An arginine on one of the target's helices was the most distinctive residue of this site, offering a charged tip for a salt bridge and a long aliphatic stem for nonpolar contact. The target was diphthamide biosynthesis protein 4 from Malassezia, and the binder was a 112-residue nanobody.

Target sequence: MDAAVDVYAVLGVASDADASTVRTAYLNLVRTNHPDKAHGDEIPERIRLINAAYETLRDPSARDEYLKRRAIYLAQNQAARPPRVADTVDIDAFDVVGDGDAMRLVYPCRCGQQYVLCATDLVEYLECSGCSEVIRVLYDSED

Starting nanobody: EVQLVESGGGLVQAGGSLRLSCVASGIDISDSIMAWYRQPPGNERDWVATIIDSSTTYADSVKGRFTVSRDNAKNTLYLQMNSLEPEDTATYYCWDIQHGIWGQGTLVTVSS

Co-folded model of the target and the binder:
Amino acid sequence: MDAAVDVYAVLGVASDADASTVRTAYLNLVRTNHPDKAHGDEIPERIRLINAAYETLRDPSARDEYLKRRAIYLAQNQAARPPRVADTVDIDAFDVVGDGDAMRLVYPCRCGQQYVLCATDLVEYLECSGCSEVIRVLYDSED
Amino acid sequence: EVQLVESGGGLVQAGGSLRLSCVASGIDISDSIMAWYRQPPGNERDWVATIIDSSTTYADSVKGRFTVSRDNAKNTLYLQMNSLEPEDTATYYCWDIQHGIWGQGTLVTVSS
Repeated sequence: MDAAVDVYAVLGVASDADASTVRTAYLNLVRTNHPDKAHGDEIPERIRLINAAYETLRDPSARDEYLKRRAIYLAQNQAARPPRVADTVDIDAFDVVGDGDAMRLVYPCRCGQQYVLCATDLVEYLECSGCSEVIRVLYDSED
Repeated sequence: EVQLVESGGGLVQAGGSLRLSCVASGIDISDSIMAWYRQPPGNERDWVATIIDSSTTYADSVKGRFTVSRDNAKNTLYLQMNSLEPEDTATYYCWDIQHGIWGQGTLVTVSS
């Protein structure tokens, strides 16, 4: 099984699931994914992935080998790695400007421009409108 | 171009509800294994739910509160989140396992 594939997610179980939980999840998926959902005479890729994920986890040797490759993959492939940030800023430090659909939240950047956050599309990492600096926005304040 | 774009995140009080969307472009997600993940602040990304065809599965921490659905006509994956708790605060990502594509994430903040 490709290390880029999360075999636990394919089976819909937690990464610490035991063999009994894995087997139960697999059998439920097989029961609910009937052959009449296949198109043409070939097994759909999703069915092949379900079967391969279970084969990877049911055999202790295959599981251990996958987990080693998965750990290496994750260490090397941090596509969702948080970007490098210049600061971490609480949302309460932003100023509100405008109203209605034009409402924005703004925070000054040290470059002299500002970070602009659309109130209807909140993000964790925010790039300055005038430079390439990025900040992390905290929304979960202590109060 | 090929991308997944999450939206619908925001600030919500505990006990509230929020619906996230994941719109796919350049690929058809109707036959894909799709998943939702979340990354709490300062923590690793955690699996939340998987949808395969019409079958859905959930992490124990969200069972009974979260529902995944898919609208194939709109090429969109949804996550309905009910009875939200402060521990649900995270950036939420959709993942197309078969195409190996992540979205950029949408932040959900649950205040007490």

All structures and outcomes here were computed, not measured, and real binding may differ. Numbering runs sequentially along each chain, without an antibody scheme.

In the starting model, that arginine, Arg46, formed a salt bridge with the binder's Asp31 and lay against its Ile33, Ile52 and Gln98. Nearby, the target's Ala9 met the binder's Trp47, Thr50 and Ile97. Each trial made one or two swaps in the current lead, the best design up to that point.

Trial 1 made I33M/S55D, and its predicted effect was strongly affinity-reducing. Ile33 in CDR1 had rested against the target's Arg46 and Leu49, while Ser55 in CDR2 had only grazed the target's Thr32 and Asn33. The variant could not be placed reliably, so either the longer, flexible methionine or the new charge might have been responsible.

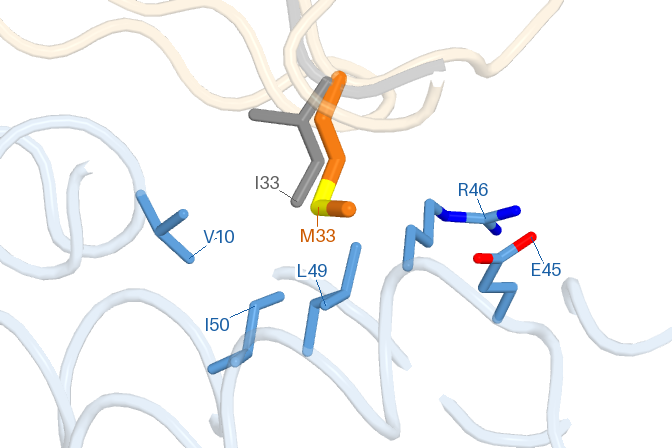
I33M overlaid on the earlier pose, with the old side chain gray, the new one orange and target residues, including Arg46 and Leu49, blue. The close-ups each come from a single predicted structure, whose polar contacts are dashed; the text counts only contacts that most of the models share.

In trial 2, the I52V/I97Y variant was predicted to bind less tightly than the current lead. Ile52 in CDR2 had contacted the target's Leu29, Arg46 and Ile50, and Ile97 in CDR3 had covered the target's Ala9 and Val10. No dependable complex emerged. A tyrosine may have been too bulky for that small nonpolar patch, although the pair did not isolate it.

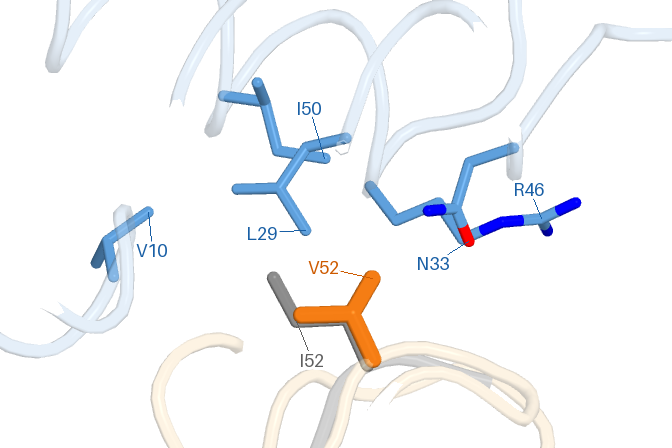
I52V beside the target's Leu29, Arg46 and Ile50.

S54M/Q98H, in trial 3, was expected to lower affinity sharply. Ser54 in CDR2 had no consistent partner, whereas Gln98 in CDR3 had lain along the target's Arg46 and Leu49. A rigid histidine ring might have fitted that surface poorly, but the variant's position was too uncertain to tell.

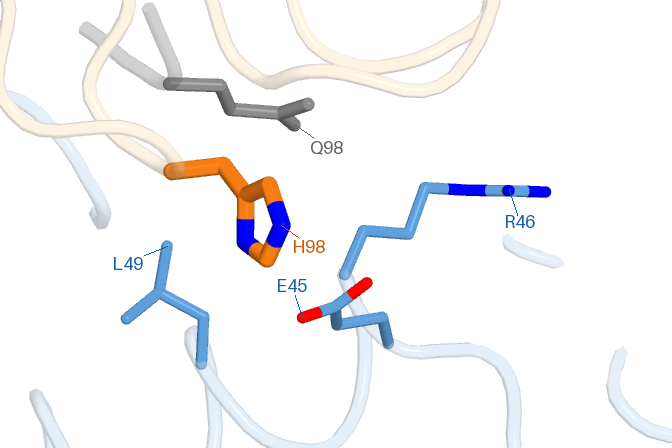
Q98H with the target's Glu45, Arg46 and Leu49.

Following D28T/I97F in trial 4, the target was predicted to be bound worse than by the current lead. Asp28 in CDR1 had made no lasting contact, so suspicion fell on replacing the binder's Ile97 over the target's Ala9 and Val10. As with tyrosine, an aromatic ring there came with an unresolved binding mode, which suggested limited room.

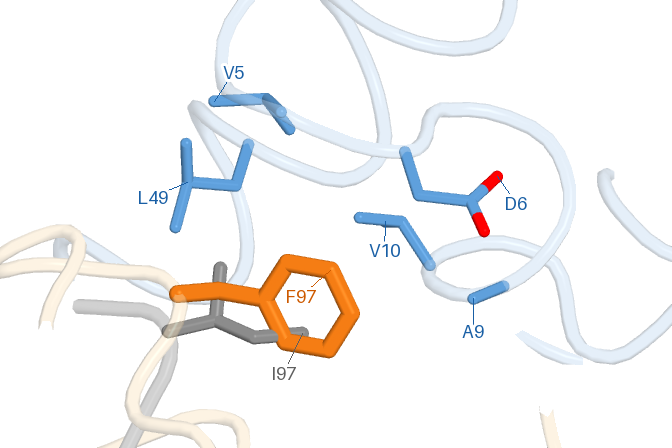
I97F near the target's Ala9, Val10 and Leu49.

Trial 5 was Q98V, which according to the prediction made the binder better at holding the target. Val98 kept the contacts with the target's Arg46 and Leu49 and added Glu45, although the binder's Ile52 drew away from Arg46. Glutamate and arginine both have nonpolar stems, and a compact hydrophobic side chain probably suited these better than an amide did. This variant became the current lead.

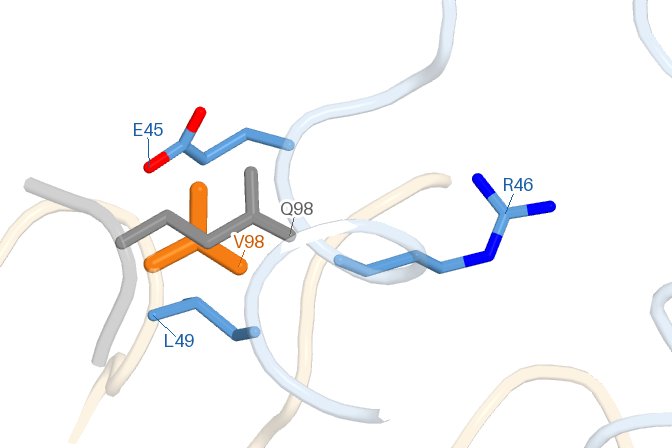
Q98V against the target's Glu45, Arg46 and Leu49.

T50S, in trial 6, was a large predicted loss for binding. Thr50 in CDR2 had hydrogen-bonded to the backbone of the target's Ala9. Serine retained a hydroxyl, yet the variant found no trustworthy position. The missing methyl group may have been needed to fill space or to orient that hydroxyl.

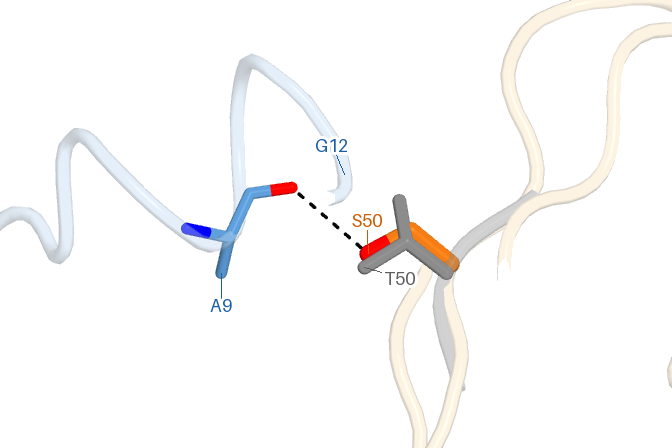
T50S next to the target's Ala9 and Gly12.

Trial 7 combined I52V/S55T, computed to be affinity-enhancing. Val52 stayed on the target's Leu29 but gave up Ile50. Where Ser55 had merely brushed the target's Thr32, Thr55 hydrogen-bonded to it and also leaned on Leu29. Threonine's pairing of hydroxyl and methyl plausibly suited these polar and nonpolar neighbours, though neither swap was tested alone. Both were carried forward.

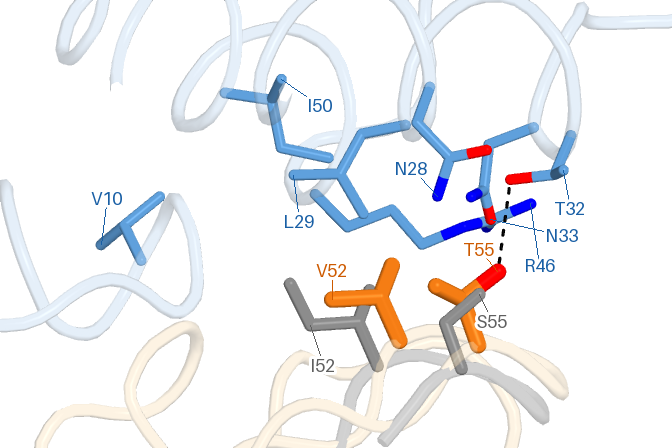
I52V/S55T with the target's Leu29, Thr32 and Ile50.

In trial 8, the D31E/T50I variant was predicted to bind far less tightly than the current lead. Glutamate kept the charge with which the binder's Asp31 had engaged the target's Arg46, but isoleucine lacked a hydroxyl for the backbone of the target's Ala9. That loss seemed the likelier cause, although there was no reliable structure to confirm it.

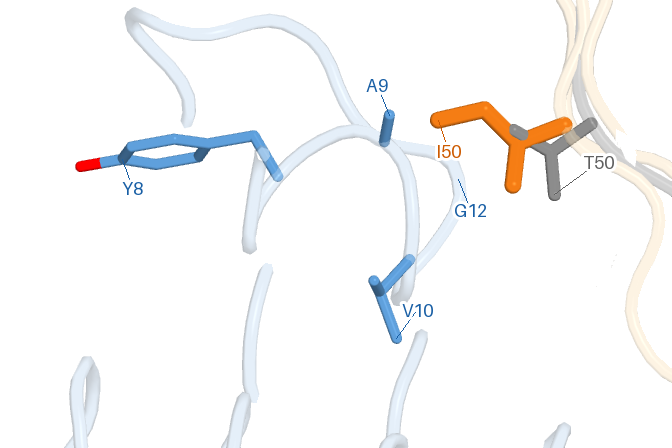
T50I superimposed on the earlier pose, near the target's Tyr8, Ala9 and Val10.

I33W, in trial 9, was expected to lower affinity greatly. The binder's Ile33 had sat against the target's Arg46 and Leu49, and with tryptophan no clear arrangement remained. The simplest inference was a snug site that could not take an indole, consistent with the earlier methionine variant.

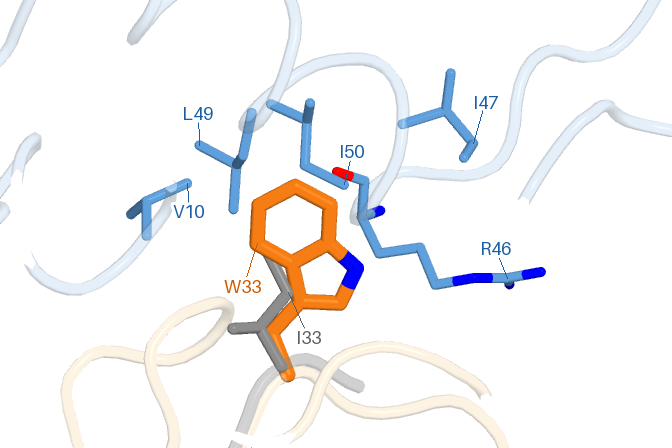
I33W set on the earlier pose, among the target's Val10, Arg46, Leu49 and Ile50.

After T50Y/V52T in trial 10, modelled binding was much worse than with the current lead. Tyrosine carried its hydroxyl well beyond the reach of the threonine that had bonded to the target's Ala9, and Thr52 put a polar group where valine had met the target's Leu29. Either could have hurt, and the new contacts could not be established.

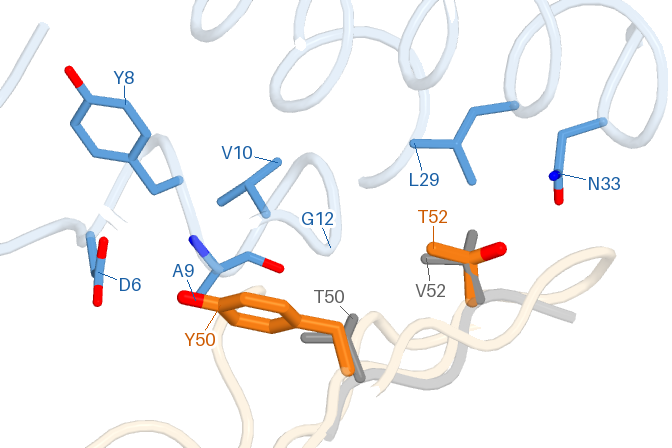
T50Y/V52T overlaid on the earlier pose, with the target's Ala9, Gly12 and Leu29.

Trial 11 made T50A/T55R, which by the prediction left the binder far worse at holding the target. Alanine had no side-chain hydroxyl for the target's Ala9, and a long, charged arginine replaced the threonine that had fitted the target's Leu29 and Thr32. The complex was poorly defined, but given T50S, the swap at position 50 might have sufficed.

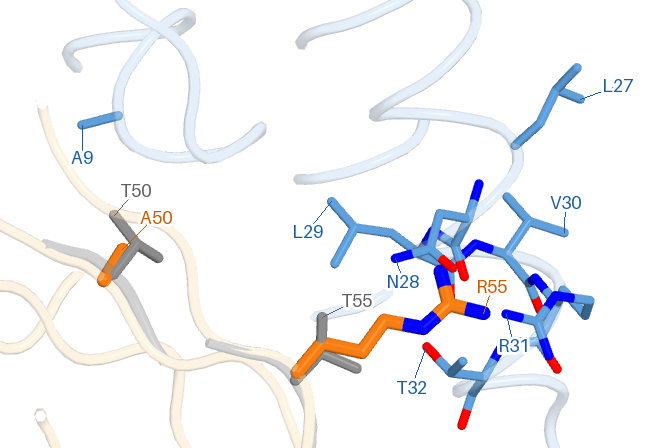
T50A/T55R placed on the earlier pose, beside the target's Ala9, Leu29 and Thr32.

D31N/W95K, in trial 12, was a predicted gain for binding. Asn31 kept only a faint contact with the target's Arg46, which now formed its salt bridge with Asp53 in the binder's CDR2. In CDR3, Trp95 had lain against the target's Val5 and Asp6, whereas Lys95 just skimmed the target's Ala4. Both swapped positions thus lost contacts, so their own interactions did not explain the gain. Asp53 may have been a better-placed partner for the arginine. The pair entered the current lead.

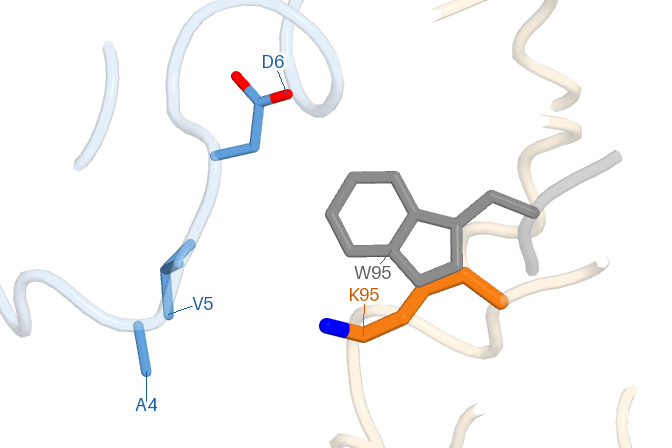
W95K near the target's Ala4, Val5 and Asp6.

Trial 13 paired T50K/I97M, and the predicted effect was strongly affinity-reducing. Long, flexible side chains replaced the threonine bonded to the target's Ala9 and the isoleucine covering its Ala9 and Val10. No convincing placement followed, perhaps because this patch needed short, branched partners.

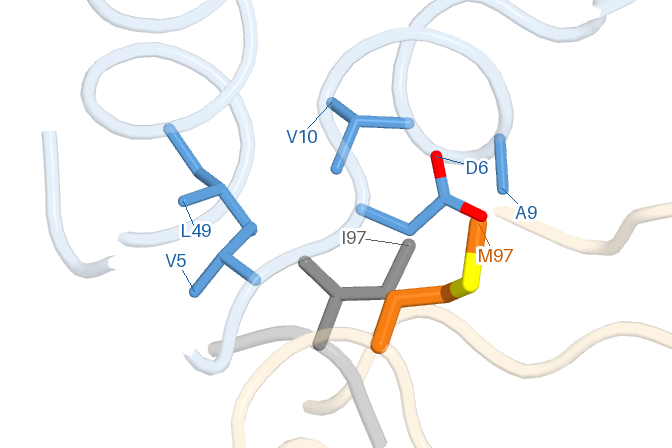
I97M beside the target's Ala9, Val10 and Leu49.

Taken alone, K95R in trial 14 was predicted to bind about as tightly as the current lead. The binder shifted on the target, but arginine, like lysine, made only glancing contact with the target's Ala4. This peripheral position seemed to accept either positive side chain, and Lys95 stayed.

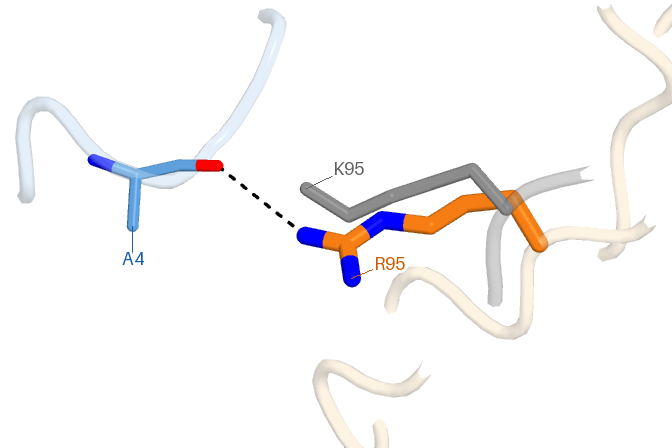
K95R with the target's Ala4.

N31E/V98Q, in trial 15, was expected to lower affinity substantially. Glu31 formed a salt bridge with the target's Arg46, and the binder's Asp53 lost its own. Gln98 still touched the target's Glu45 and Arg46 but no longer Leu49. The two binder acids may have competed for one arginine, and restoring glutamine also undid a swap that had helped on its own.

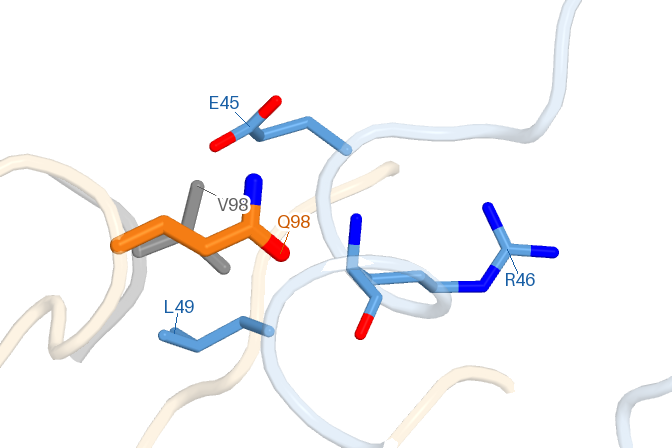
V98Q alongside the target's Glu45, Arg46 and Leu49.

Following T55N/V98I in trial 16, the target was predicted to be bound about as well as by the current lead. Asn55 kept the target's Leu29 but lost the hydrogen bond to Thr32, and Ile98 kept the target's Glu45 and Arg46 but lost Leu49. Added packing between the binder's Asp53 and Arg46 may have compensated. Neither lost contact appeared indispensable, and the current lead was retained.

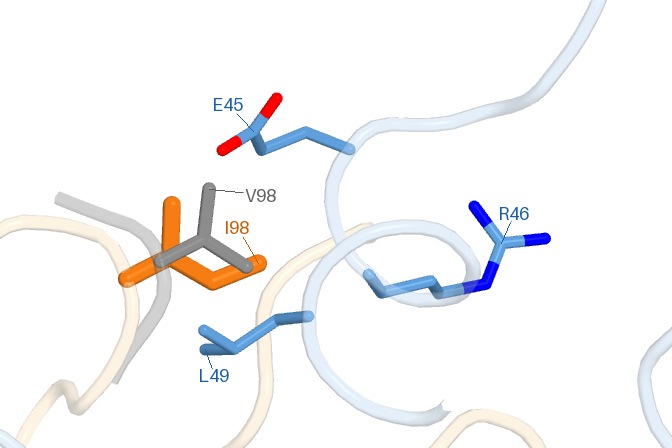
V98I facing the target's Glu45, Arg46 and Leu49.

Trial 17 was V52W/D53E, which according to the prediction made the binder worse at holding the target. Trp52 kept the target's Leu29, reached its Val10, Leu11 and Gly12, and hydrogen-bonded to the Val10 backbone. Glu53 preserved the salt bridge to the target's Arg46 but lost the contact with Asn33. The binder also moved, so accommodating the larger side chains may have cost more than the new contacts returned.

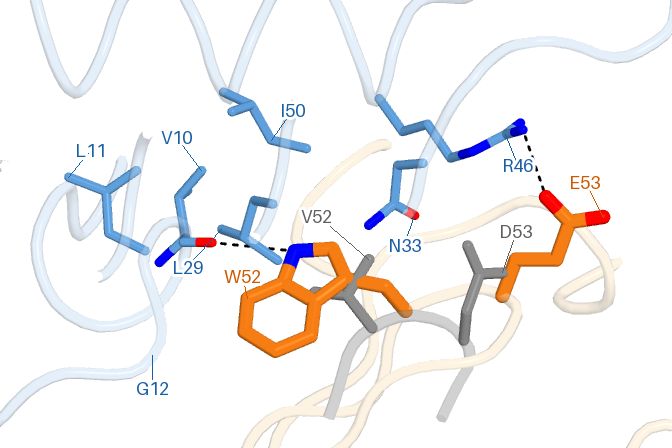
V52W/D53E among the target's Val10, Leu29, Asn33 and Arg46.

I97W/V98W, in trial 18, was a large computed loss for binding. Ile97 had covered the target's Ala9 and Val10, and Val98 its Glu45, Arg46 and Leu49. Adjacent indoles probably overfilled the space between CDR3 and these helices, though the variant could not be positioned with any certainty.

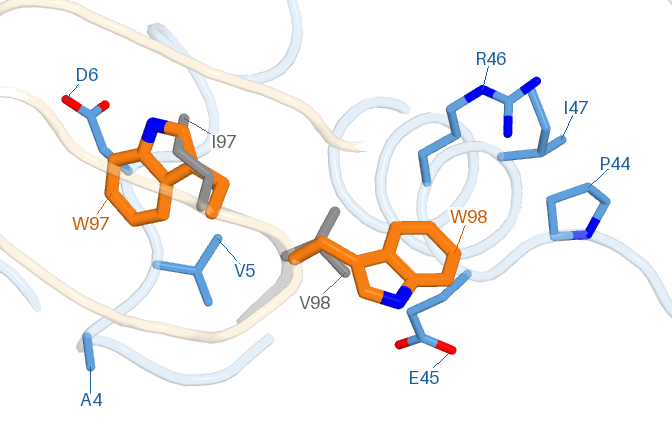
I97W/V98W superimposed on the earlier pose, near the target's Val5, Asp6, Glu45 and Arg46.

The best design overall was the one from trial 12, carrying D31N/I52V/S55T/W95K/Q98V. It was predicted to bind far better than the starting nanobody, and its interface was modelled with confidence.

Final nanobody: EVQLVESGGGLVQAGGSLRLSCVASGIDISNSIMAWYRQPPGNERDWVATIVDSTTTYADSVKGRFTVSRDNAKNTLYLQMNSLEPEDTATYYCKDIVHGIWGQGTLVTVSS

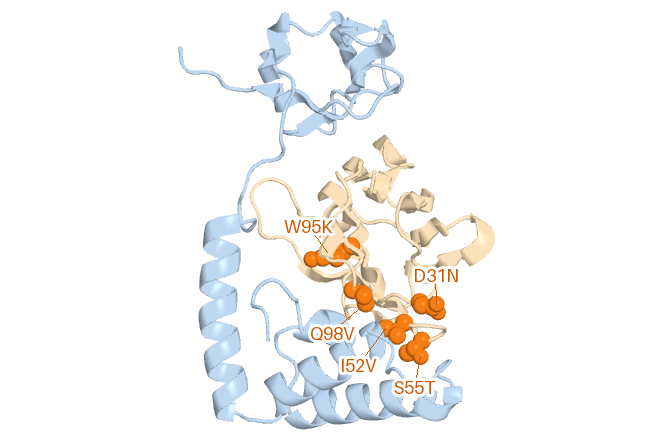
The whole final complex, with the target pale blue, the binder pale orange and the side chains that differ from the start as orange spheres.

For this target, the predictions favored compact, branched side chains against the helices. The binder's Ile33 met the target's Val10, Arg46, Leu49 and Ile50, its Ile97 met Ala9 and Val10, its Val52 met Leu29, and its Val98 met Glu45, Arg46 and Leu49. They also favored threonine at binder position 50, bonded to the backbone of the target's Ala9, and an acid for Arg46, best supplied by the binder's Asp53 with position 31 neutral. Binder position 55 suited a small polar residue able to reach Leu29, while position 95 accepted lysine or arginine.

Other contacts were never tested by a swap. The framework's Tyr37 hydrogen-bonded to the target's Asp6, its Trp47 covered the target's Ala9 and the loop from Gly12 to Ala14, and Thr57 in CDR2 bonded to the Gly12 backbone.

The predictions disfavored every variant that replaced the binder's Thr50, even with serine, as well as tryptophan at position 33. On the weaker evidence of paired swaps, they also argued against aromatic rings at binder positions 52, 97 and 98, methionine at 33 or 97, and glutamate at 31.